# A nanobody against the helices and loops of a DUF6855 protein

The nanobody covers a mixed surface on its target, a DUF6855 domain-containing protein. Helical leucines offer a nonpolar patch, bordered by glutamates, a lysine-bearing strand and an acidic N-terminal loop.

Target sequence: MDDVVYGSGTPEDPWILKTPPLTSEFQVWKDEANDPPALVVQVGKTRLSYQLRALEDAHEMLKSHGDWMPLGNADEGKPTKPETLEDWARSRDNPVGGYYGLRKGYRGRFANYVGPTLELLGLAELEHNARNNRIRAI

Starting binder: EVQLVESGGGVVQPGGSLRLSCAASGFTEIAYEDAWYRQAAGIERELIASIINPRYIRYVDSVKGRFTISRDNSENTMYLQMNSLRAEDTGLYYCARTTLLRPSKIYWGQGTLVTVSS

A model of the two together, with the target as the first chain:
Amino acid sequence: MDDVVYGSGTPEDPWILKTPPLTSEFQVWKDEANDPPALVVQVGKTRLSYQLRALEDAHEMLKSHGDWMPLGNADEGKPTKPETLEDWARSRDNPVGGYYGLRKGYRGRFANYVGPTLELLGLAELEHNARNNRIRAI
Amino acid sequence: EVQLVESGGGVVQPGGSLRLSCAASGFTEIAYEDAWYRQAAGIERELIASIINPRYIRYVDSVKGRFTISRDNSENTMYLQMNSLRAEDTGLYYCARTTLLRPSKIYWGQGTLVTVSS
Repeated sequence: MDDVVYGSGTPEDPWILKTPPLTSEFQVWKDEANDPPALVVQVGKTRLSYQLRALEDAHEMLKSHGDWMPLGNADEGKPTKPETLEDWARSRDNPVGGYYGLRKGYRGRFANYVGPTLELLGLAELEHNARNNRIRAI
Repeated sequence: EVQLVESGGGVVQPGGSLRLSCAASGFTEIAYEDAWYRQAAGIERELIASIINPRYIRYVDSVKGRFTISRDNSENTMYLQMNSLRAEDTGLYYCARTTLLRPSKIYWGQGTLVTVSS
């Protein structure tokens, strides 16, 4: 089925994607007027926001990793498993030195939403199992 | 300097086919949405098909089933295969490329004319 409707990635016409297990739908768009520019996610009543540069930074990290990486998934402040995309996205060693998330209290779950966005952009291959999904650069 | 160059337009009878090509050069980003737009005389340019990757392709209803967009990344070229052409498909066809990772920018080709006429 290749007639999935998706937007242009603007606030007026967001991309409509599903989480890695394909169980929840979310909207995602670029907010280019924000400082820093942001990737905004709306899932149900919850709004999350990540630095837009995360898409390129994550792709470069995954390319240098060179293999499948577990996604992980954790709320802000909760423990992450080492060597997951989720862990990297809040690591002191990433290009921004910490969380890519921009909205206090809602800076986690990076891999859950940014992973599918990387897949949409053709920058990553993403597994769609019920649990324990992995991602790798294209 | 970025450039998009269309080719393949021409005159064809109703029911006929044409294949449009759009060669891209000079682009340095790694993620793009590529698209075909068409413009009939006196009407605003309309999106007819777009592709981000082979799993994420969009068509407007008026061309669905008749037109196929595709892209060959090794040749930096995208295509529009147009089958079962109708008189209302007559117009100037533009390729476009939108950058997806940084603030968005749309780049346009110069257009190629398609005339569907008996």

All structures and effects on binding here are computed estimates, not measurements. Numbering is sequential along each chain, without an antibody scheme. Each candidate is made from the parent sequence, the best binder so far, and its mutations are carried forward only if it ranks higher.

## CDR2 and the helix around target L120

The first candidate, I51L+I52P+L100F, is a large predicted loss for binding. In the parent, I52 lies against target Y6, L120 and L121, and L100 meets target K30 and L121, while I51 has no steady partner. The mutant cannot be placed reliably. Proline may distort CDR2, or phenylalanine may crowd the site, but the effects cannot be separated.

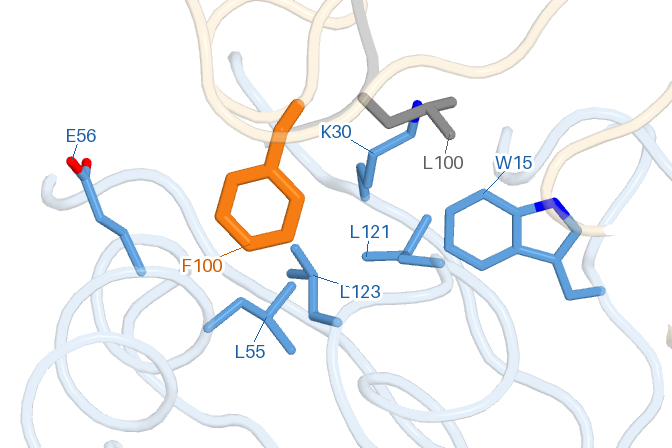
L100F near target K30, L55 and L121, with the old side chain gray, the new one orange and target residues blue. Dashes in these pictures mark polar contacts in a single prediction; the text counts only contacts that most of the models share.

Modeling suggests that, with Y56F, the binder roughly retains its affinity. The ring stays on target L120, exchanging Y6 for V5 and E119 as neighbors. The hydroxyl appears dispensable in this setting, and the parent is unchanged.

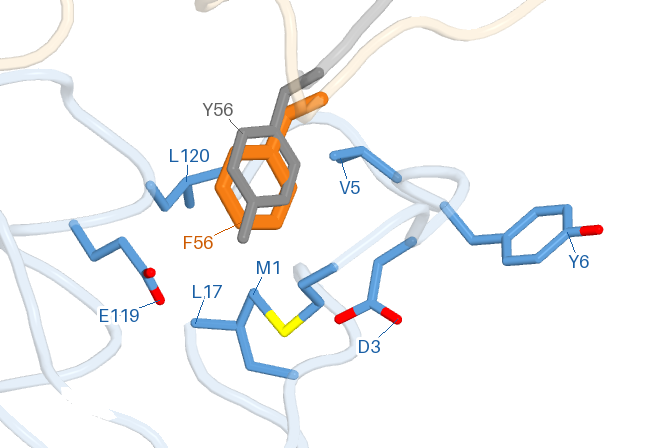
Y56F beside target V5, Y6, E119 and L120.

E29D+N53S in the binder is predicted to strengthen binding. Serine keeps asparagine's hydrogen bond to the backbone of target L120, and neither acid at position 29 has a steady contact. The shorter serine may allow closer seating, since binder A31 now reaches target L121 and binder R55 reaches target E119. Neither mutation is tested alone, and both enter the parent sequence.

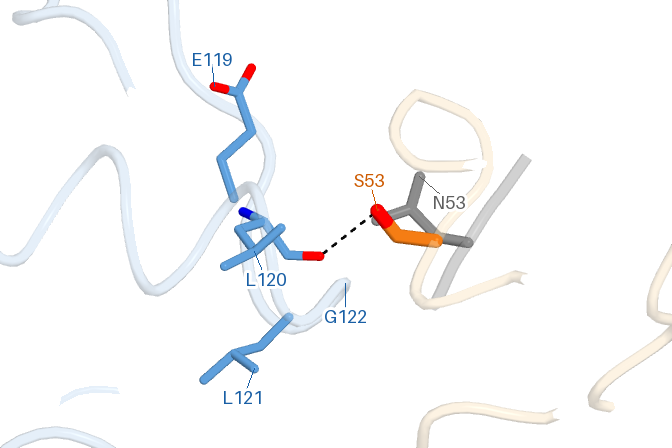
N53S next to target E119, L120, L121 and G122.

The predicted binding verdict on S50V+T99E: improved. Valine gives up serine's hydrogen bond to target Y6, while position 99 only grazes target K30 before and after. The benefit may be indirect, as hydrogen bonds form from binder Y56 to the target G7 backbone and from binder S104 to target E32. Both mutations are carried forward.

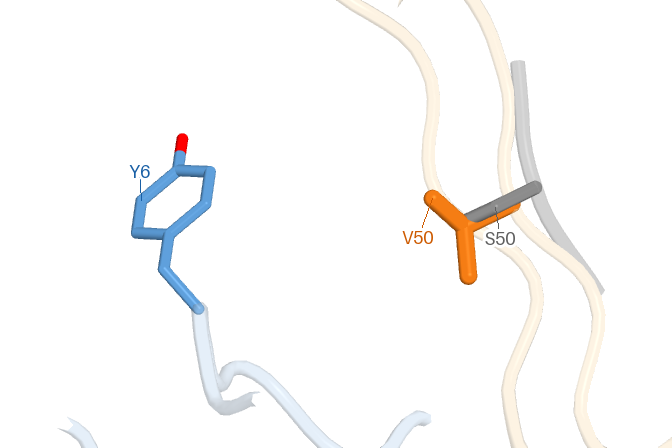
S50V with target Y6.

## Binder position 56 and the surrounding loops

Y56R+R102K reads as a loss for predicted binding. Arginine at 56 rests on target V5 and L120 but lacks tyrosine's hydrogen bonds to the V5 and G7 backbone. Lysine at 102 loses the salt bridge to target E56, so conserving a charge need not conserve its pairing. Either loss could matter.

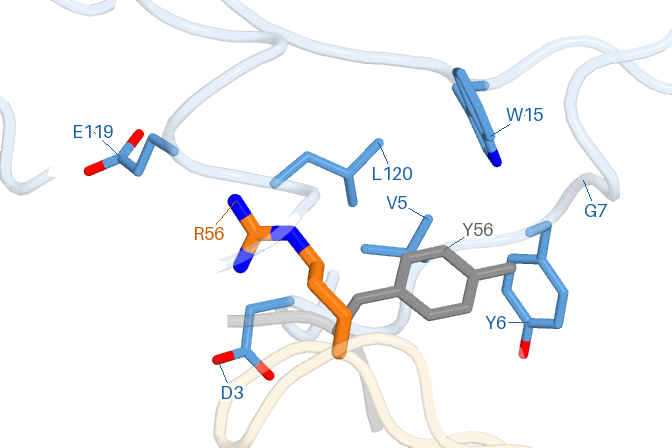
Y56R among target V5, G7 and L120.

Modeling suggests that, upon S53N+Y56R, the binder loses much of its affinity. Asparagine still bonds to the backbone of target L120, but arginine again forfeits tyrosine's bonds to the N-terminal loop. The contacts of binder A31 with target L121 and binder R55 with target E119 also vanish, consistent with serine allowing a closer fit.

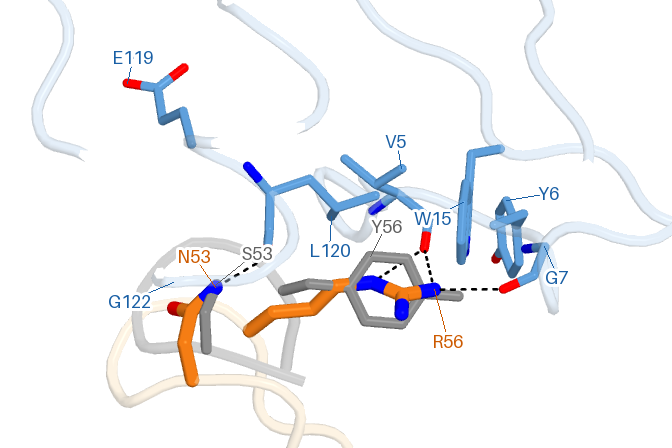
Y56R and S53N near target V5, G7, E119 and L120.

A31M+Y56M in the binder is expected to weaken binding greatly. M31 extends beyond target L121 to L55 and L123, while M56 lies on target Y6, W15 and L120 without tyrosine's hydrogen bonds. The pose shifts, bringing binder D29 close to the like-charged target E56. The added nonpolar contact apparently cannot offset these costs.

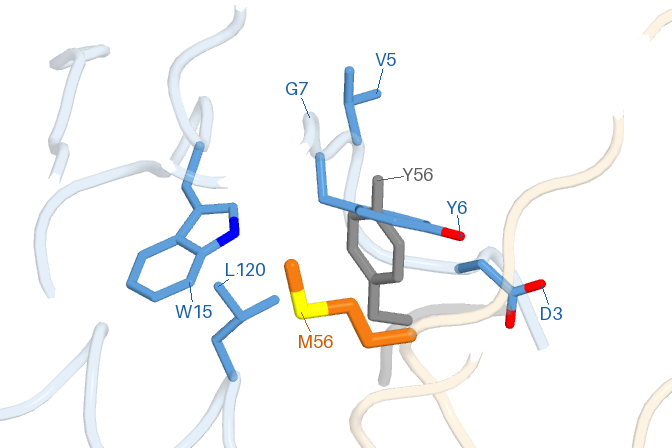
Y56M against target Y6, W15 and L120.

The computed verdict on E33N+Y56R+S104R: binding is much worse. R104 trades serine's hydrogen bonds with target K30 and E32 for contact with S8. R56 bonds to the target V4 backbone instead of V5 and G7, and N33 loses a faint contact with that loop. The binder shifts and its S53 releases target L120, suggesting that CDR2 and CDR3 are both dislodged.

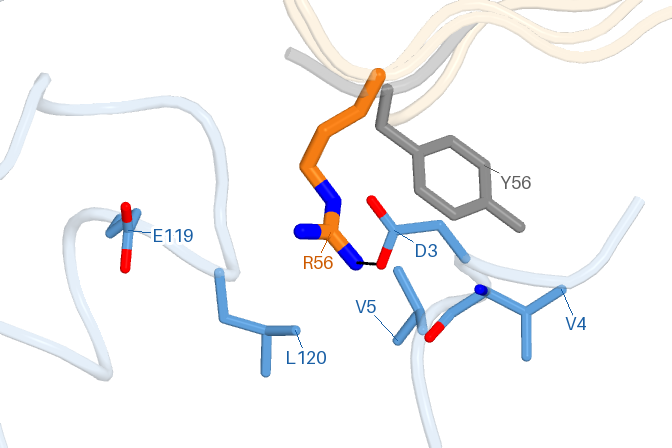
Y56R near target V4, V5 and L120, with the old binder laid onto the new pose.

D34M+S53G amounts to a large predicted loss for binding. Position 34 has no steady target contact in either form. Glycine removes the serine hydrogen bond to target L120, and in the shifted pose binder L100 loses its backbone bond to target K30. A looser CDR2 is plausible, though methionine could also disturb the nanobody internally.

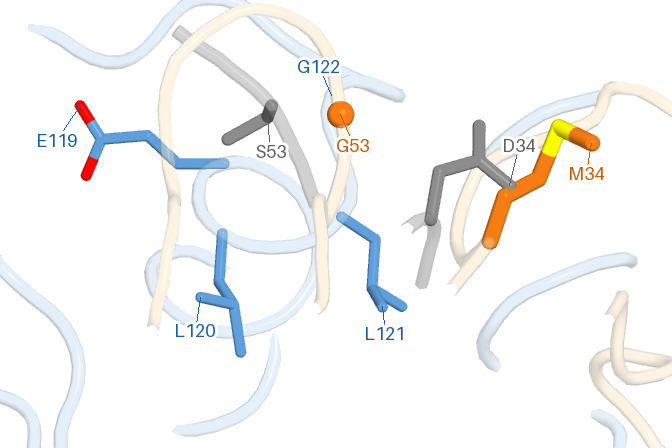
S53G and D34M, with target E119 through G122.

Modeling suggests that R58S costs the binder affinity. Arginine lies against target Y6, which serine hardly reaches. Binder Y56 also loses its bond to target G7, despite gaining contacts elsewhere. Position 58 seems to need enough bulk to reach the N-terminal loop.

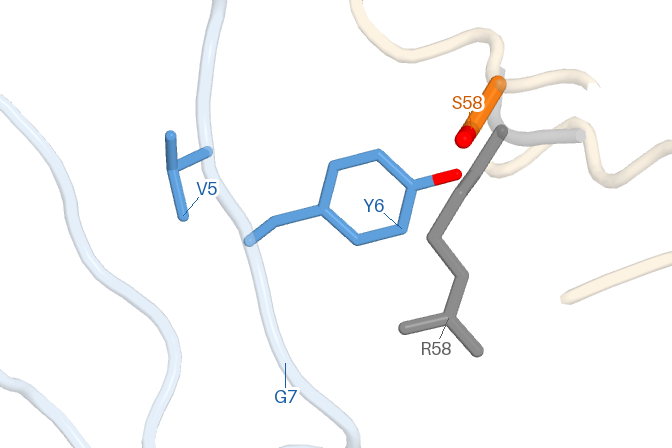
R58S facing target V5, Y6 and G7.

Y56R+P103G in the binder is predicted to weaken binding sharply. Arginine keeps contact with target L120 but not the bonds to V5 and G7. Where proline only brushes target E32, glycine gains a backbone bond to K30, yet binder S104 loses its bonds to target E32. Extra CDR3 flexibility may compound the loss of tyrosine.

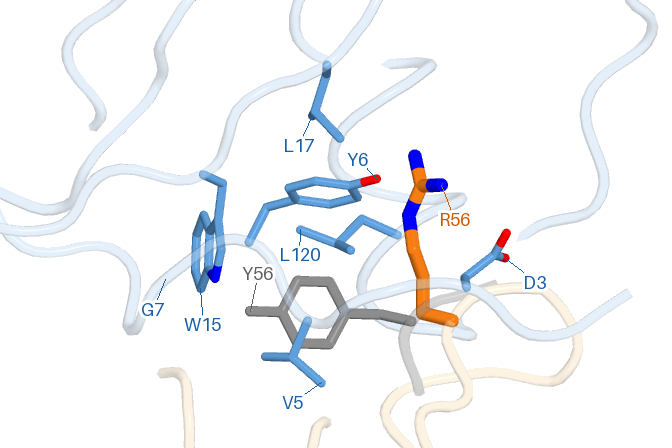
Y56R beside target V5, G7, W15 and L120.

The predicted binding verdict on Y56L: worsened. Leucine preserves contact with target L120, but its side chain cannot hydrogen-bond to V5 or G7. Since phenylalanine is tolerated in the starting binder, the flat aromatic ring may matter as well as the hydroxyl.

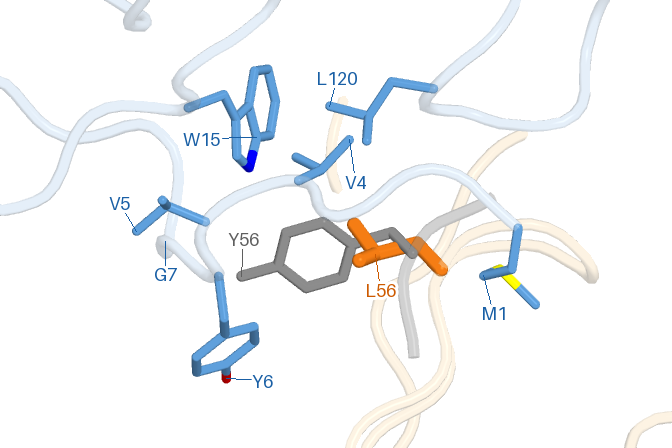
Y56L near target V5, G7 and L120.

## The helical face around target L55 and E56

S53T+L101R+S104T is, by prediction, a large loss for binding. R101 keeps leucine's contacts with target L55 and E56, adding a salt bridge to E56 and a hydrogen bond to H59, and T104 preserves serine's bonds. However, T53 loses the bond to target L120, and a shift puts binder D29 near target E56. Attractive local pairings may come at the expense of the overall fit.

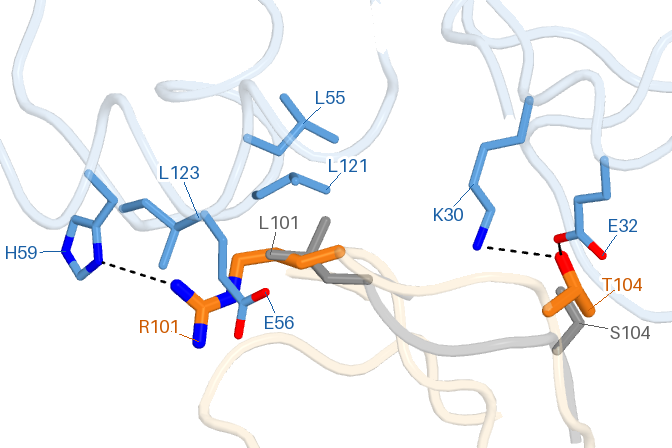
L101R and S104T with target K30, E32, E56 and H59.

Modeling suggests that, upon A31V+I52Q+L101E, affinity falls steeply. The binder adopts a different pose: positions 31 and 52 leave target L121 for Y6 and the I16 backbone, respectively, and E101 has no steady partner. Repulsion is a plausible contributor, because glutamate replaces a leucine that sits against target L55 and E56.

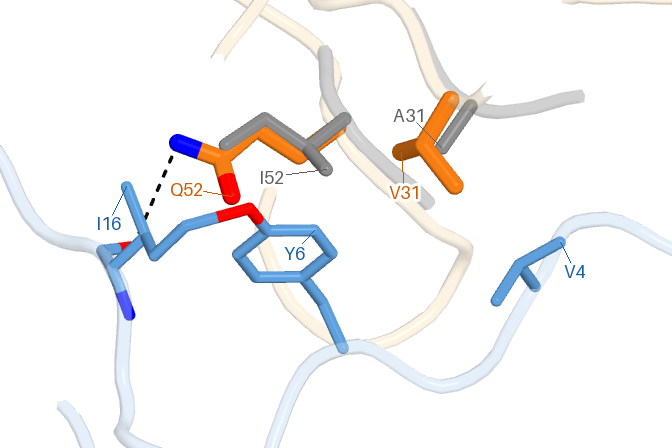
I52Q and A31V near target V4, Y6 and I16, with the old binder laid onto the new pose.

## Target W15, L123 and the N-terminal loop

I52Y in the binder is predicted to strengthen binding. Isoleucine touches target L121, whereas tyrosine spans V5, W15 and L120 and hydrogen-bonds to W15. A long ring with a polar tip appears to suit this largely nonpolar site. Binder R55 also gains a salt bridge to target D3, and binder Y56 a hydrogen bond to target E119 as it releases G7. Y52 joins the parent sequence.

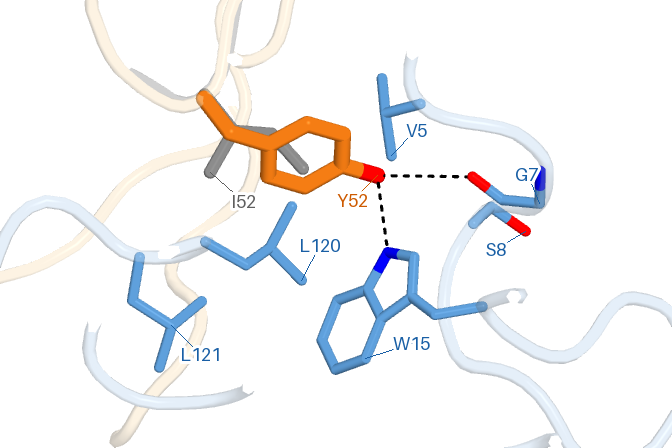
I52Y among target V5, W15, L120 and L121.

The computed verdict on A31V+Y52F+Y56K: binding is far worse. In the parent, A31 sits on target L121 and L123, and the tyrosines hydrogen-bond to target W15 and E119. The mutations remove both hydroxyls and the ring at 56, but no dependable pose emerges, so contacts cannot apportion the damage.

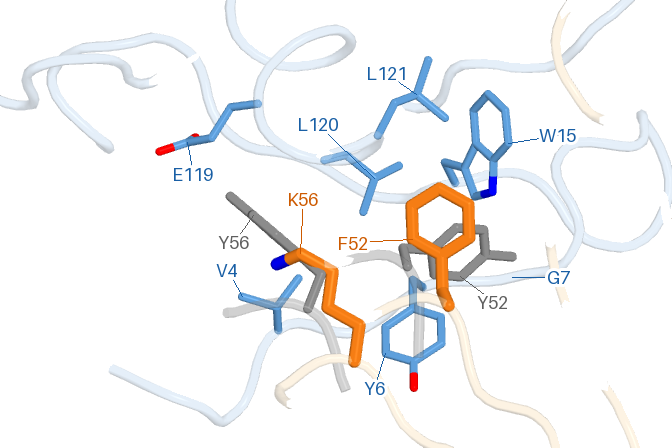
Y52F and Y56K with target W15, E119 and L120.

Taken alone, A31V is a large predicted loss for binding. Valine keeps target L123 but leaves L121, and neighboring binder I30 loses target E56, H59 and L123. The branched side chain may lever CDR1 away from the surface. New salt bridges, from binder E33 to target K30 and binder R58 to target D13, do not compensate.

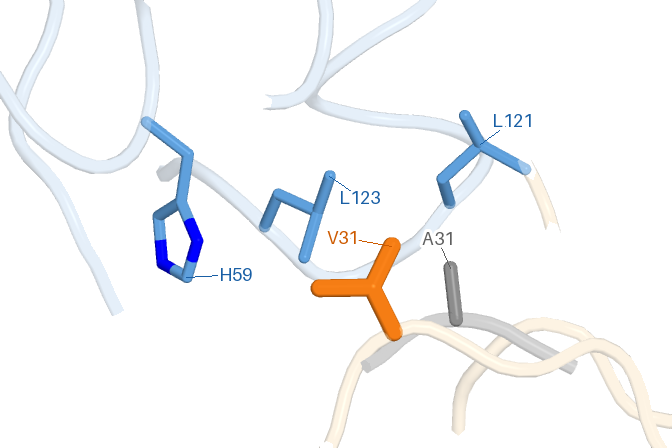
A31V beside target H59, L121 and L123.

Modeling suggests that, upon A31V+V50I+R58Y, the binder gains affinity. I50 reaches target S8, where valine has no steady contact. Y58 gives up arginine's bond to the target V5 backbone but lies along V5, G7 and S8 and hydrogen-bonds to D13. In the shifted pose, V31 leaves target L121, touches E56 and L123, and bonds to E56 through its own backbone, although binder I30 again loses its contacts. Since A31V alone is harmful, V50I, R58Y or both probably accommodate or outweigh it. All three are kept.

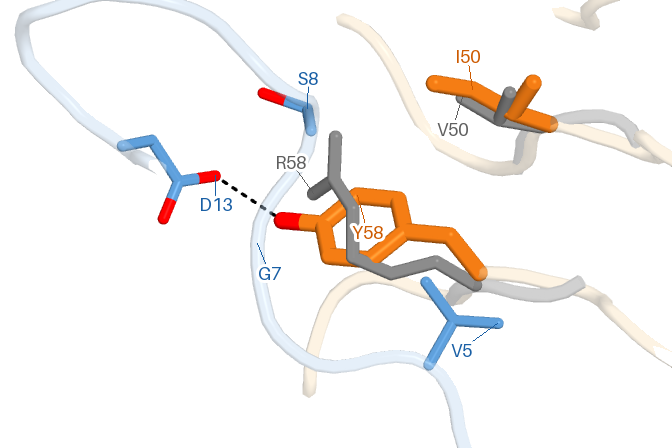
R58Y and V50I along target V5, G7, S8 and D13, with the old binder laid onto the new pose.

## The interface as a whole

The highest-ranked binder carries E29D+A31V+S50I+I52Y+N53S+R58Y+T99E. It is predicted to bind far better than the start, with a confidently modeled interface.

Final binder: EVQLVESGGGVVQPGGSLRLSCAASGFTDIVYEDAWYRQAAGIERELIAIIYSPRYIYYVDSVKGRFTISRDNSENTMYLQMNSLRAEDTGLYYCARTELLRPSKIYWGQGTLVTVSS

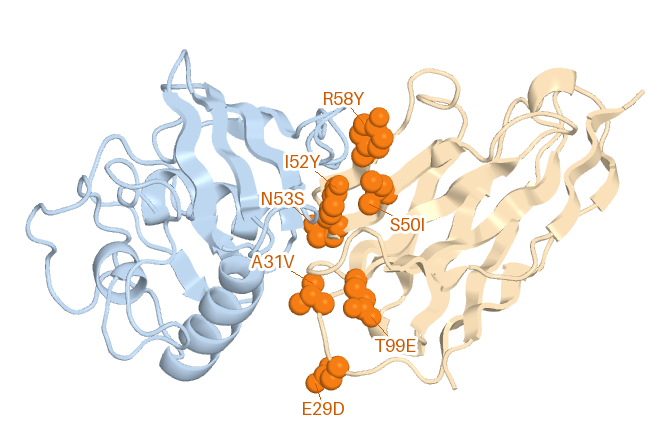
The whole final complex, with the target pale blue, the binder pale orange and side chains that differ from the start as orange spheres.

The predictions favor an aromatic CDR2 that combines packing with hydrogen bonds. Binder Y52, the only improvement isolated by a single mutation, covers target V5, W15, L120 and L121. Binder Y56 links the target's N-terminal loop to E119 and L120, and binder Y58 follows that loop and bonds to target D13. Around the rings, the favored binder has a small serine at 53, isoleucine at 50 against target S8, and arginine at 55 paired with target D3.

In CDR3, the favored arrangement keeps leucines at 100 and 101 on the target helices, with P103 and S104 beside target K30 and E32. From CDR1, E33 pairs with target K30, and position 31 sits against target L123, where valine succeeds only alongside the changes at 50 and 58.

The predictions disfavor a nonaromatic residue at 56, serine at 58 and valine at 31 on its own. With less certainty, because the mutations come in groups, they also disfavor replacing serine at 53, proline or glutamine at 52, and either charge at 101. A new salt bridge is not enough to raise predicted affinity if the surrounding fit suffers.